The target is ribosome-binding factor A, a bacterial protein.

Target sequence: MDSNRQQKINRLIQKELSELFLLETKKTHGVIVSVTGVRVTPDLSLAHAYLSIFPSEKAADLLKNINDNVKSIRYDLGKRIAKQLRIIPDLRFHLDDSLDYIENIDRLLKND

Starting minibinder sequence: MSKQKRVMANAYLKLSKIAKGKGKLAKEFIYHAAYILQDALDDDDDPDNDDFFKILYDLLIEFTEIYRDMSKPSKDLDKLLKKMKKQ

Backbone model:
Amino acid sequence: MDSNRQQKINRLIQKELSELFLLETKKTHGVIVSVTGVRVTPDLSLAHAYLSIFPSEKAADLLKNINDNVKSIRYDLGKRIAKQLRIIPDLRFHLDDSLDYIENIDRLLKND
Amino acid sequence: MSKQKRVMANAYLKLSKIAKGKGKLAKEFIYHAAYILQDALDDDDDPDNDDFFKILYDLLIEFTEIYRDMSKPSKDLDKLLKKMKKQ
């Protein structure tokens, strides 16, 4: 579905967003944000970032705050990836509360 | 499986044992820790793989510290967390 270029951009953005949220966790307390996936659009104008937030009772408020501050997050992301991408996609953050990846992990650990 | 992926998988398995059966918060913790492991296992194409592994492993440590602070005291968890920080 996604091209090789989209897949590389997805992983790049996921890596850099993960580091940004990790740094913010070290400055704050009681909450952690994991980036579970990124899907950039084919024209590379928008990236959907999916977040898992622990503990879950804080998820809705934190997601709202993250989306309210998306311009600042995009600015910081742009500083990190400017050498790799000429145009930094817009960001939209979504909550990922899927249970499916635990089953996938169980399969991977059994097969390995 | 690379050495880094094995370190992450081993940490997840030990954390899962400690937290298993200890209620809703423990289930959420294991759930999120499993995602971190999955992301580490799926990262095949990044030439800077060591940097991404460090990010993910630090994230797992921070997850574990938050869980520890919100849960009943556990000497096993404290010992494991100290060992993880030495990696």

All structures and binding effects described here are predicted by computation, and none has been measured in a laboratory.

What does L59E, in the binder's third helix, do to the starting design?

Predicted affinity increases, and this mutant becomes the baseline, the design against which the next is judged. With Leu59, the binder cannot be placed reliably on the target. Glu59 lies against target Ile32 and Ser34 and hydrogen-bonds to the serine. Its carboxylate probably helps position the binder by accepting a bond that leucine cannot.

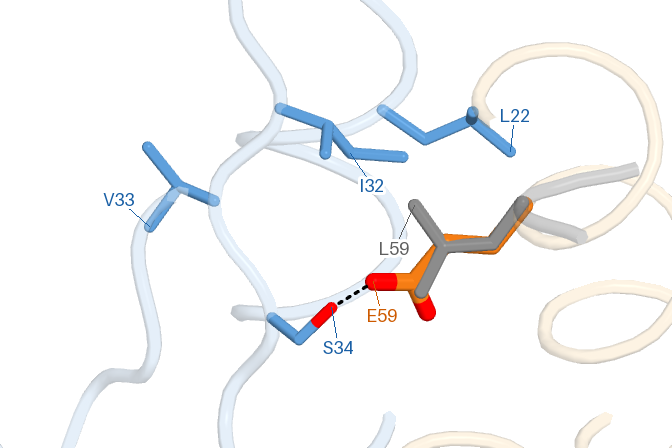
L59E near target Leu22, Ile32, Val33 and Ser34, with the old side chain gray, the new one orange and target residues blue. Dashes in these pictures mark polar contacts in a single prediction; some don't hold up in repeat predictions, and the text doesn't count them.

How does the baseline respond to Y35K and Q38N, both in the second helix?

The pair increases predicted affinity, and both mutations are kept. Binder Lys35 retains tyrosine's contacts with target Thr36, Ser52 and Tyr101, but trades a hydrogen bond to the Ser98 backbone for bonds to Ser52 and the Asp96 backbone. Binder Asn38 stays against target Tyr101 and Ile105 and adds a hydrogen bond to Asn104. The new bonds seem to outweigh a lost salt bridge between binder Asp51 and target Lys15, though neither mutation can be credited alone.

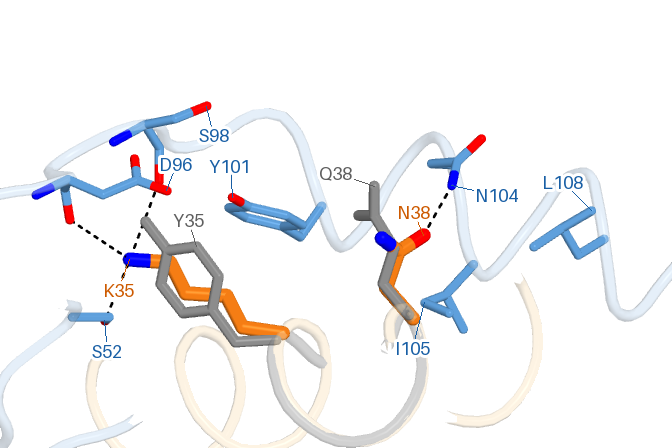
Y35K and Q38N among target Ser52, Asp96, Ser98, Tyr101, Asn104 and Ile105.

What happens when E28L in the second helix is combined with D58P in the third?

Predicted affinity decreases sharply, so the baseline stands. There, binder Glu28 rests on target Phe54 and hydrogen-bonds to the side chain and backbone of Ser56, while binder Asp58 touches target Leu22 and forms a salt bridge with Lys26. The mutant has no dependable bound structure. Leucine cannot supply those hydrogen bonds, and proline removes a charge and tends to break helices, so either could be responsible.

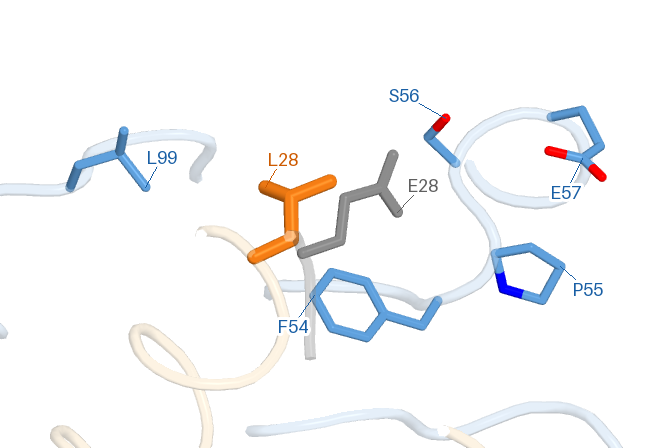
E28L beside target Phe54, Pro55, Ser56 and Glu57.

What about E28I together with N49D, in the third helix?

This mutant shows a large decrease in predicted affinity and is set aside. Its position on the target is uncertain, so only the old contacts offer clues. Isoleucine cannot reproduce the bonds from binder Glu28 to target Ser56. Binder Asn49 hydrogen-bonds to target Arg11, which an aspartate could plausibly also do. That makes position 28 the likelier cause, although the pair does not isolate it.

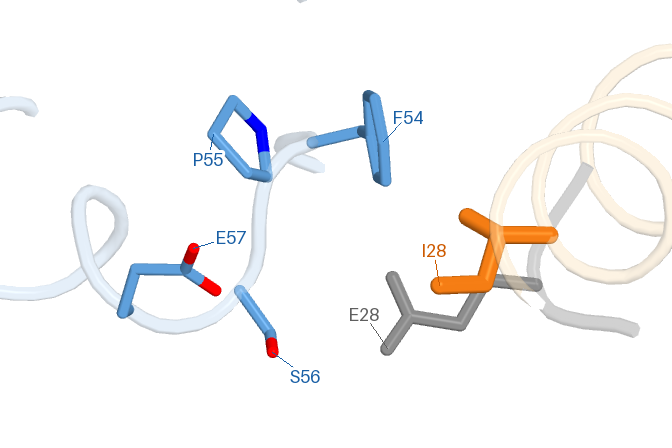
E28I with target Phe54, Pro55, Ser56 and Glu57.

How does E59N fare on its own?

It greatly decreases predicted affinity, and Glu59 stays. The shorter, neutral Asn59 only grazes target Leu22, Ile32 and Val33, and the hydrogen bond to Ser34 is gone. Binder Glu62 picks up contact with target Ile32, while binder Ala34 loses target Ile102. Position 59 appears to need glutamate's reach, its charge or both.

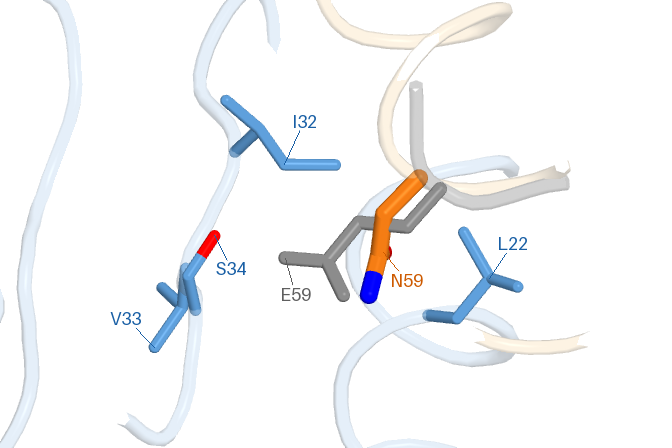
E59N next to target Leu22, Ile32, Val33 and Ser34.

What is the effect of E59Q with E62M, a turn farther along the third helix?

Predicted affinity decreases, and neither mutation is kept. Binder Gln59 is as long as glutamate, yet it merely brushes the target and makes no bond to Ser34. Binder His32 also loses its bond to that serine and its contact with target Ile32. Binder Met62 preserves contact with target Leu22 and Lys26 and adds Thr25. The losses suggest that charge matters at position 59, though an effect of methionine cannot be excluded.

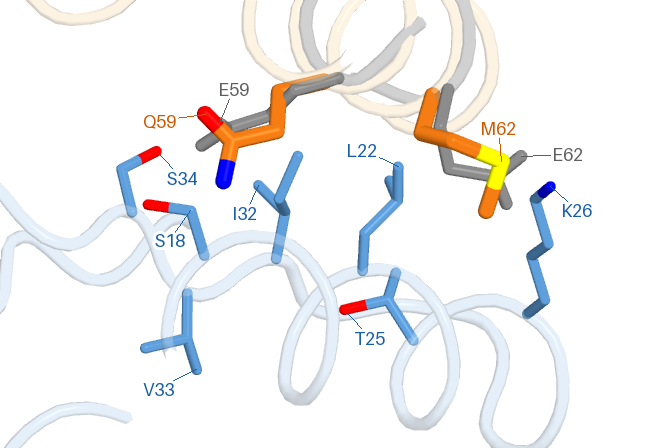
E59Q and E62M near target Leu22, Thr25, Lys26, Ile32 and Ser34.

What follows from pairing K35W with D43E, in the loop after the second helix?

There is a steep decrease in predicted affinity, so the baseline is unchanged. Binder Trp35 touches only target Tyr101, giving up lysine's contact with Thr36 and its bonds to Ser52 and Asp96. Binder Glu43 gains a salt bridge with target Arg11, where aspartate has no lasting contact. The bulky, rigid indole probably fits poorly among the polar groups that lysine reaches, at a cost the new bridge cannot repay.

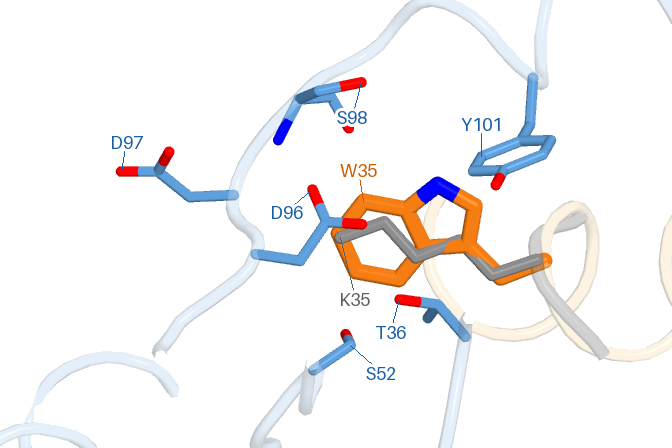
K35W amid target Thr36, Ser52, Asp96 and Tyr101.

What does E28A do as a single mutation?

Predicted affinity decreases, and Glu28 is retained. Alanine still touches target Phe54 but cannot hydrogen-bond to Ser56. Elsewhere, binder Leu25 leaves target Phe54, and binder Glu59 loses its bond to target Ser34. This mutant isolates position 28, and suggests that glutamate's hydrogen bonds are worth having despite the like charge of target Glu57 nearby.

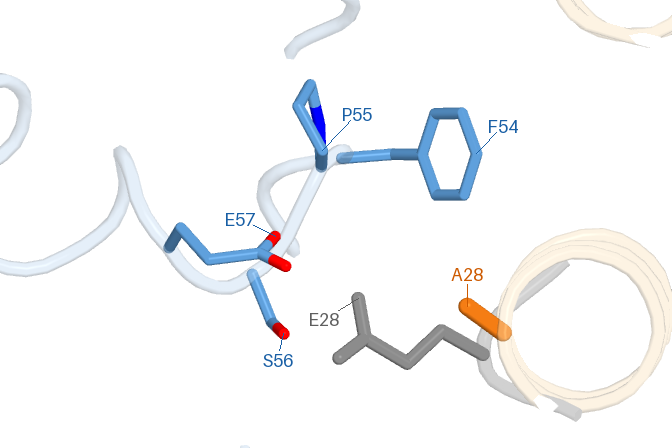
E28A alongside target Phe54, Pro55, Ser56 and Glu57.

How does I55R, in the third helix, compare with the baseline?

It decreases predicted affinity by a wide margin and is dropped. Binder Ile55 sits against Lys15, Ser18 and Glu19 on a target helix, whereas the arginine mutant yields no reliable complex. Although those neighbors are polar, isoleucine probably nestles against the carbon portions of their side chains. Arginine might pair with target Glu19 in principle, but may be too long or be repelled by Lys15.

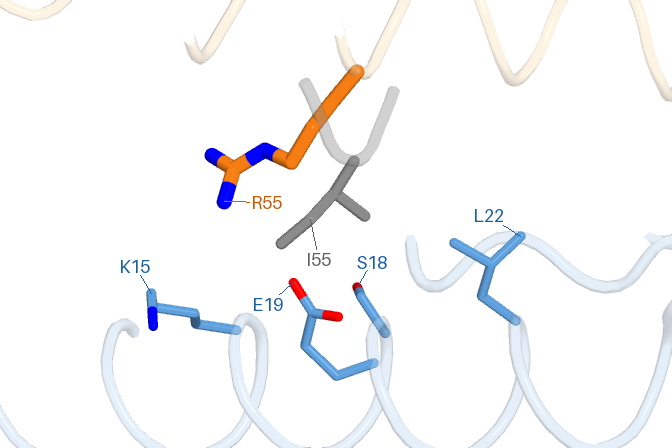
I55R facing target Lys15, Ser18, Glu19 and Leu22.

What results from N38K together with I66F, in the third helix?

Predicted affinity decreases, and the baseline holds. Binder Lys38 keeps target Tyr101 but loses Ile105 and the hydrogen bond to Asn104. Binder Phe66 stays on target Gly30 and Phe54 and exchanges Val31 for Ile32 and Pro55. Binder His32 and Glu59 both lose target Ile32, perhaps because the larger ring crowds them out. Either mutation could account for the result.

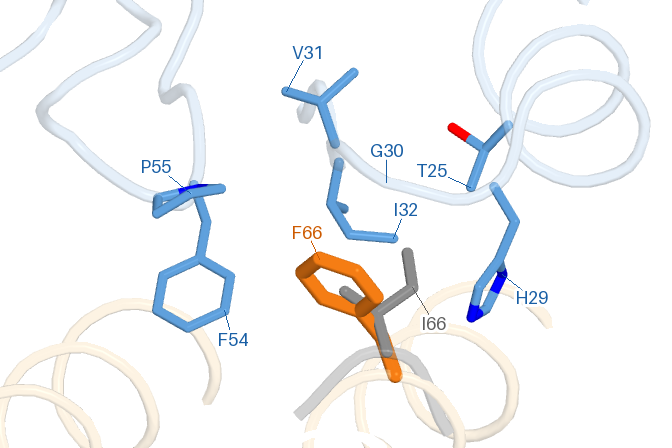
I66F among target Gly30, Val31, Ile32, Phe54 and Pro55.

What comes of E28K combined with F63Y, in the third helix?

A large decrease in predicted affinity rules out the pair. No bound arrangement can be assigned with confidence. Lysine at binder position 28 might be attracted to target Glu57, but it cannot accept hydrogen bonds from Ser56. Binder Phe63 lies on target Ile32 and Phe54, a hydrophobic patch where tyrosine's hydroxyl could be costly to bury. The two effects cannot be separated here.

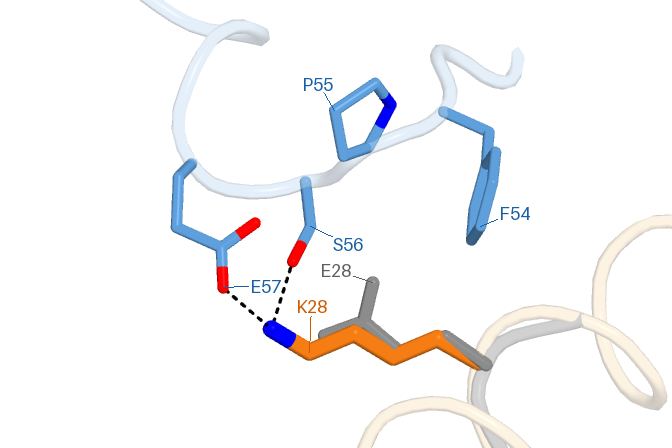
E28K close to target Phe54, Pro55, Ser56 and Glu57.

What happens with F52V, early in the third helix?

Predicted affinity decreases markedly, so binder Phe52 remains. Its ring lies along target Gln14 and Lys15, and with valine the binder's placement becomes uncertain. Valine covers less surface and is less suited to a helix, and either property could explain the loss.

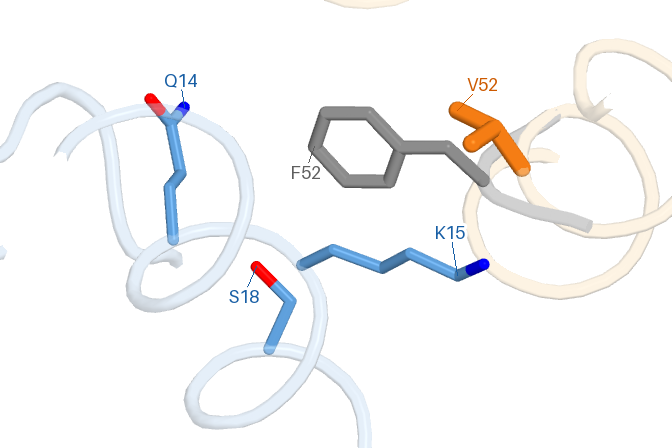
F52V beside target Gln14, Lys15 and Ser18.

What is the effect of D39Q, in the second helix?

Predicted affinity increases greatly, making this mutant the new baseline. Binder Asp39 hardly reaches target Gln14, Val35 and Thr36. Gln39 hydrogen-bonds to target Gln14 and the Val35 backbone and rests against Thr36. The extra carbon probably closes the gap, and the amide can both donate and accept hydrogen bonds.

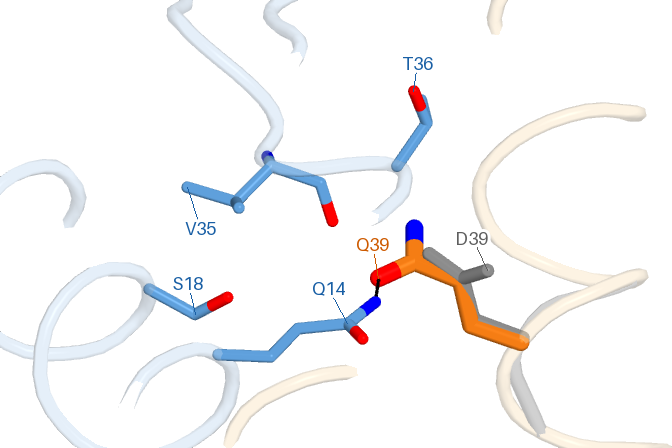
D39Q near target Gln14, Ser18, Val35 and Thr36.

How do N38Q and D43L fare together?

They increase predicted affinity, and both join the baseline. Binder Gln38, a return to the starting residue, keeps target Tyr101 and the bond to Asn104 and reaches Ile105, which asparagine misses in this background. Binder Leu43 settles against target Arg11, where aspartate makes no steady contact. Binder Phe52 also reaches target Arg11, and binder Asp51 regains its salt bridge with target Lys15. These gains apparently outweigh losses that include binder Gln39's bond to target Val35 and binder Asp58's bridge to target Lys26, but each mutation's share is unknown.

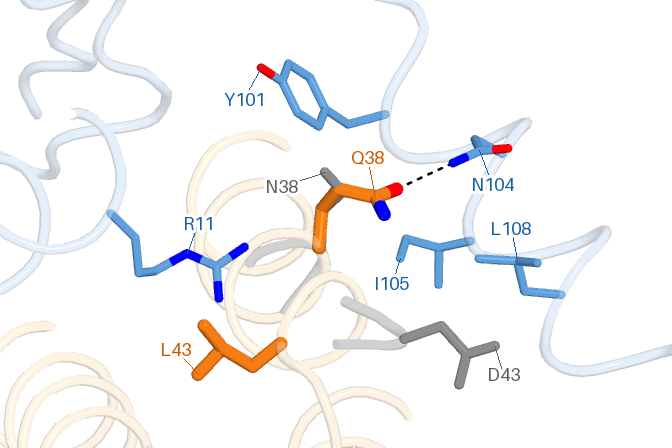
N38Q and D43L with target Arg11, Tyr101, Asn104, Ile105 and Leu108.

What does K35E do when paired with D58E?

Predicted affinity decreases, so neither mutation is carried forward. Binder Glu35 keeps target Thr36, Tyr101 and a hydrogen bond to Ser52, but loses the bond to the Asp96 backbone, probably because a carboxylate cannot donate to a carbonyl. Binder Glu58 gains firmer contact with target Leu22 and a salt bridge with Lys26, while binder His32 loses target Ile32 and Ser34. The charge reversal is the more plausible cause, though it is not isolated.

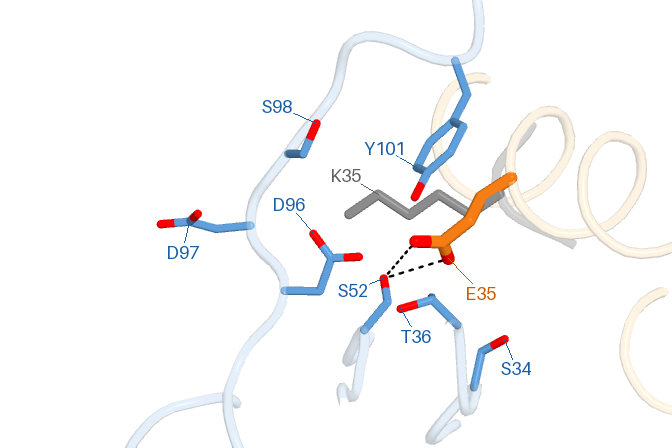
K35E amid target Thr36, Ser52, Asp96 and Tyr101.

How does K35R compare with the baseline?

Predicted affinity is essentially unchanged, and Lys35 stays. Binder Arg35 keeps target Thr36, Tyr101 and the bond to Ser52, and bonds to the backbone of Asp97 and Ser98 instead of Asp96. Binder Glu59 shifts its packing from target Ile32 and Ser34 to Leu22. Either long, positive hydrogen-bond donor seems to suit position 35.

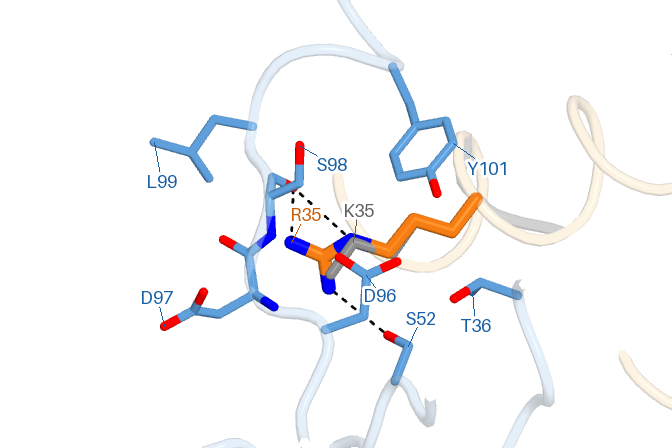
K35R among target Thr36, Ser52, Asp96, Asp97, Ser98 and Tyr101.

What does F52V do now that the baseline carries Gln38, Gln39 and Leu43?

It decreases predicted affinity, and Phe52 is again retained. Phenylalanine spans target Arg11, Gln14 and Lys15, whereas valine reaches only Lys15. Binder Leu43 also loses target Arg11, and binder Asp51 no longer packs against target Lys15. The penalty is milder than before, possibly because the added contacts elsewhere help hold the binder in place.

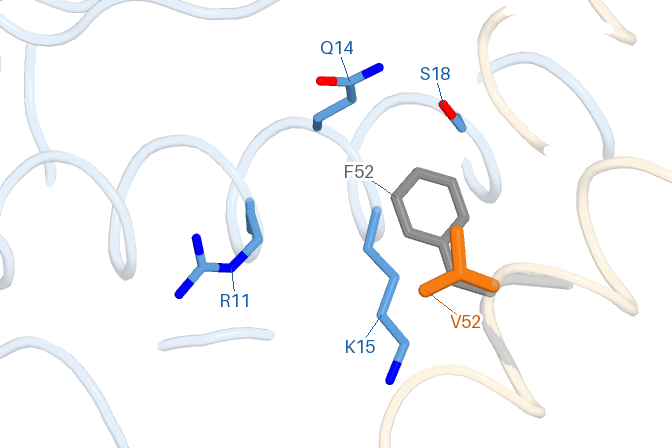
F52V facing target Arg11, Gln14, Lys15 and Ser18.

The best design overall differs from the start by Y35K, D39Q, D43L and L59E, and its predicted affinity is far higher.

Final sequence: MSKQKRVMANAYLKLSKIAKGKGKLAKEFIYHAAKILQQALDLDDDPDNDDFFKILYDELIEFTEIYRDMSKPSKDLDKLLKKMKKQ

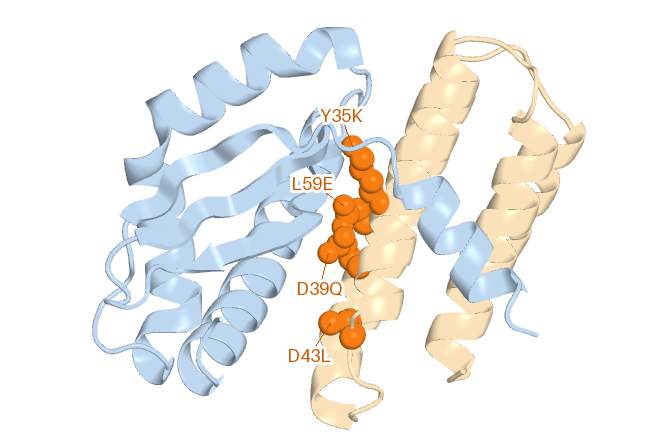
The whole final complex, with the target pale blue, the binder pale orange and the side chains that differ from the start as orange spheres.

The predictions favor a binder whose second and third helices combine well-placed hydrogen bonds with nonpolar packing. Among the polar positions, they favor glutamate at 28 for target Ser56, glutamate at 59 for target Ser34, glutamine at 39 for target Gln14 and Thr36, and lysine or arginine at 35 for target Ser52 and the backbone from Asp96 to Ser98. An amide at 38, facing target Asn104, and leucine at 43, on target Arg11, also appear suitable, though that evidence comes from paired mutations.

For packing, the predictions favor a large ring at binder position 52 and isoleucine at 55, both against the target helix around Lys15. Binder His32, Phe63 and Ile66 cover target Ile32 and Phe54 in the modelled complex, although none is tested alone. The changes to avoid are removing the carboxylate at 28 or 59, shortening the side chain at 39 or 52, placing arginine at 55, and probably putting tryptophan or an acid at 35 or proline within a helix. An added salt bridge does not ensure higher predicted affinity when established contacts are lost with it.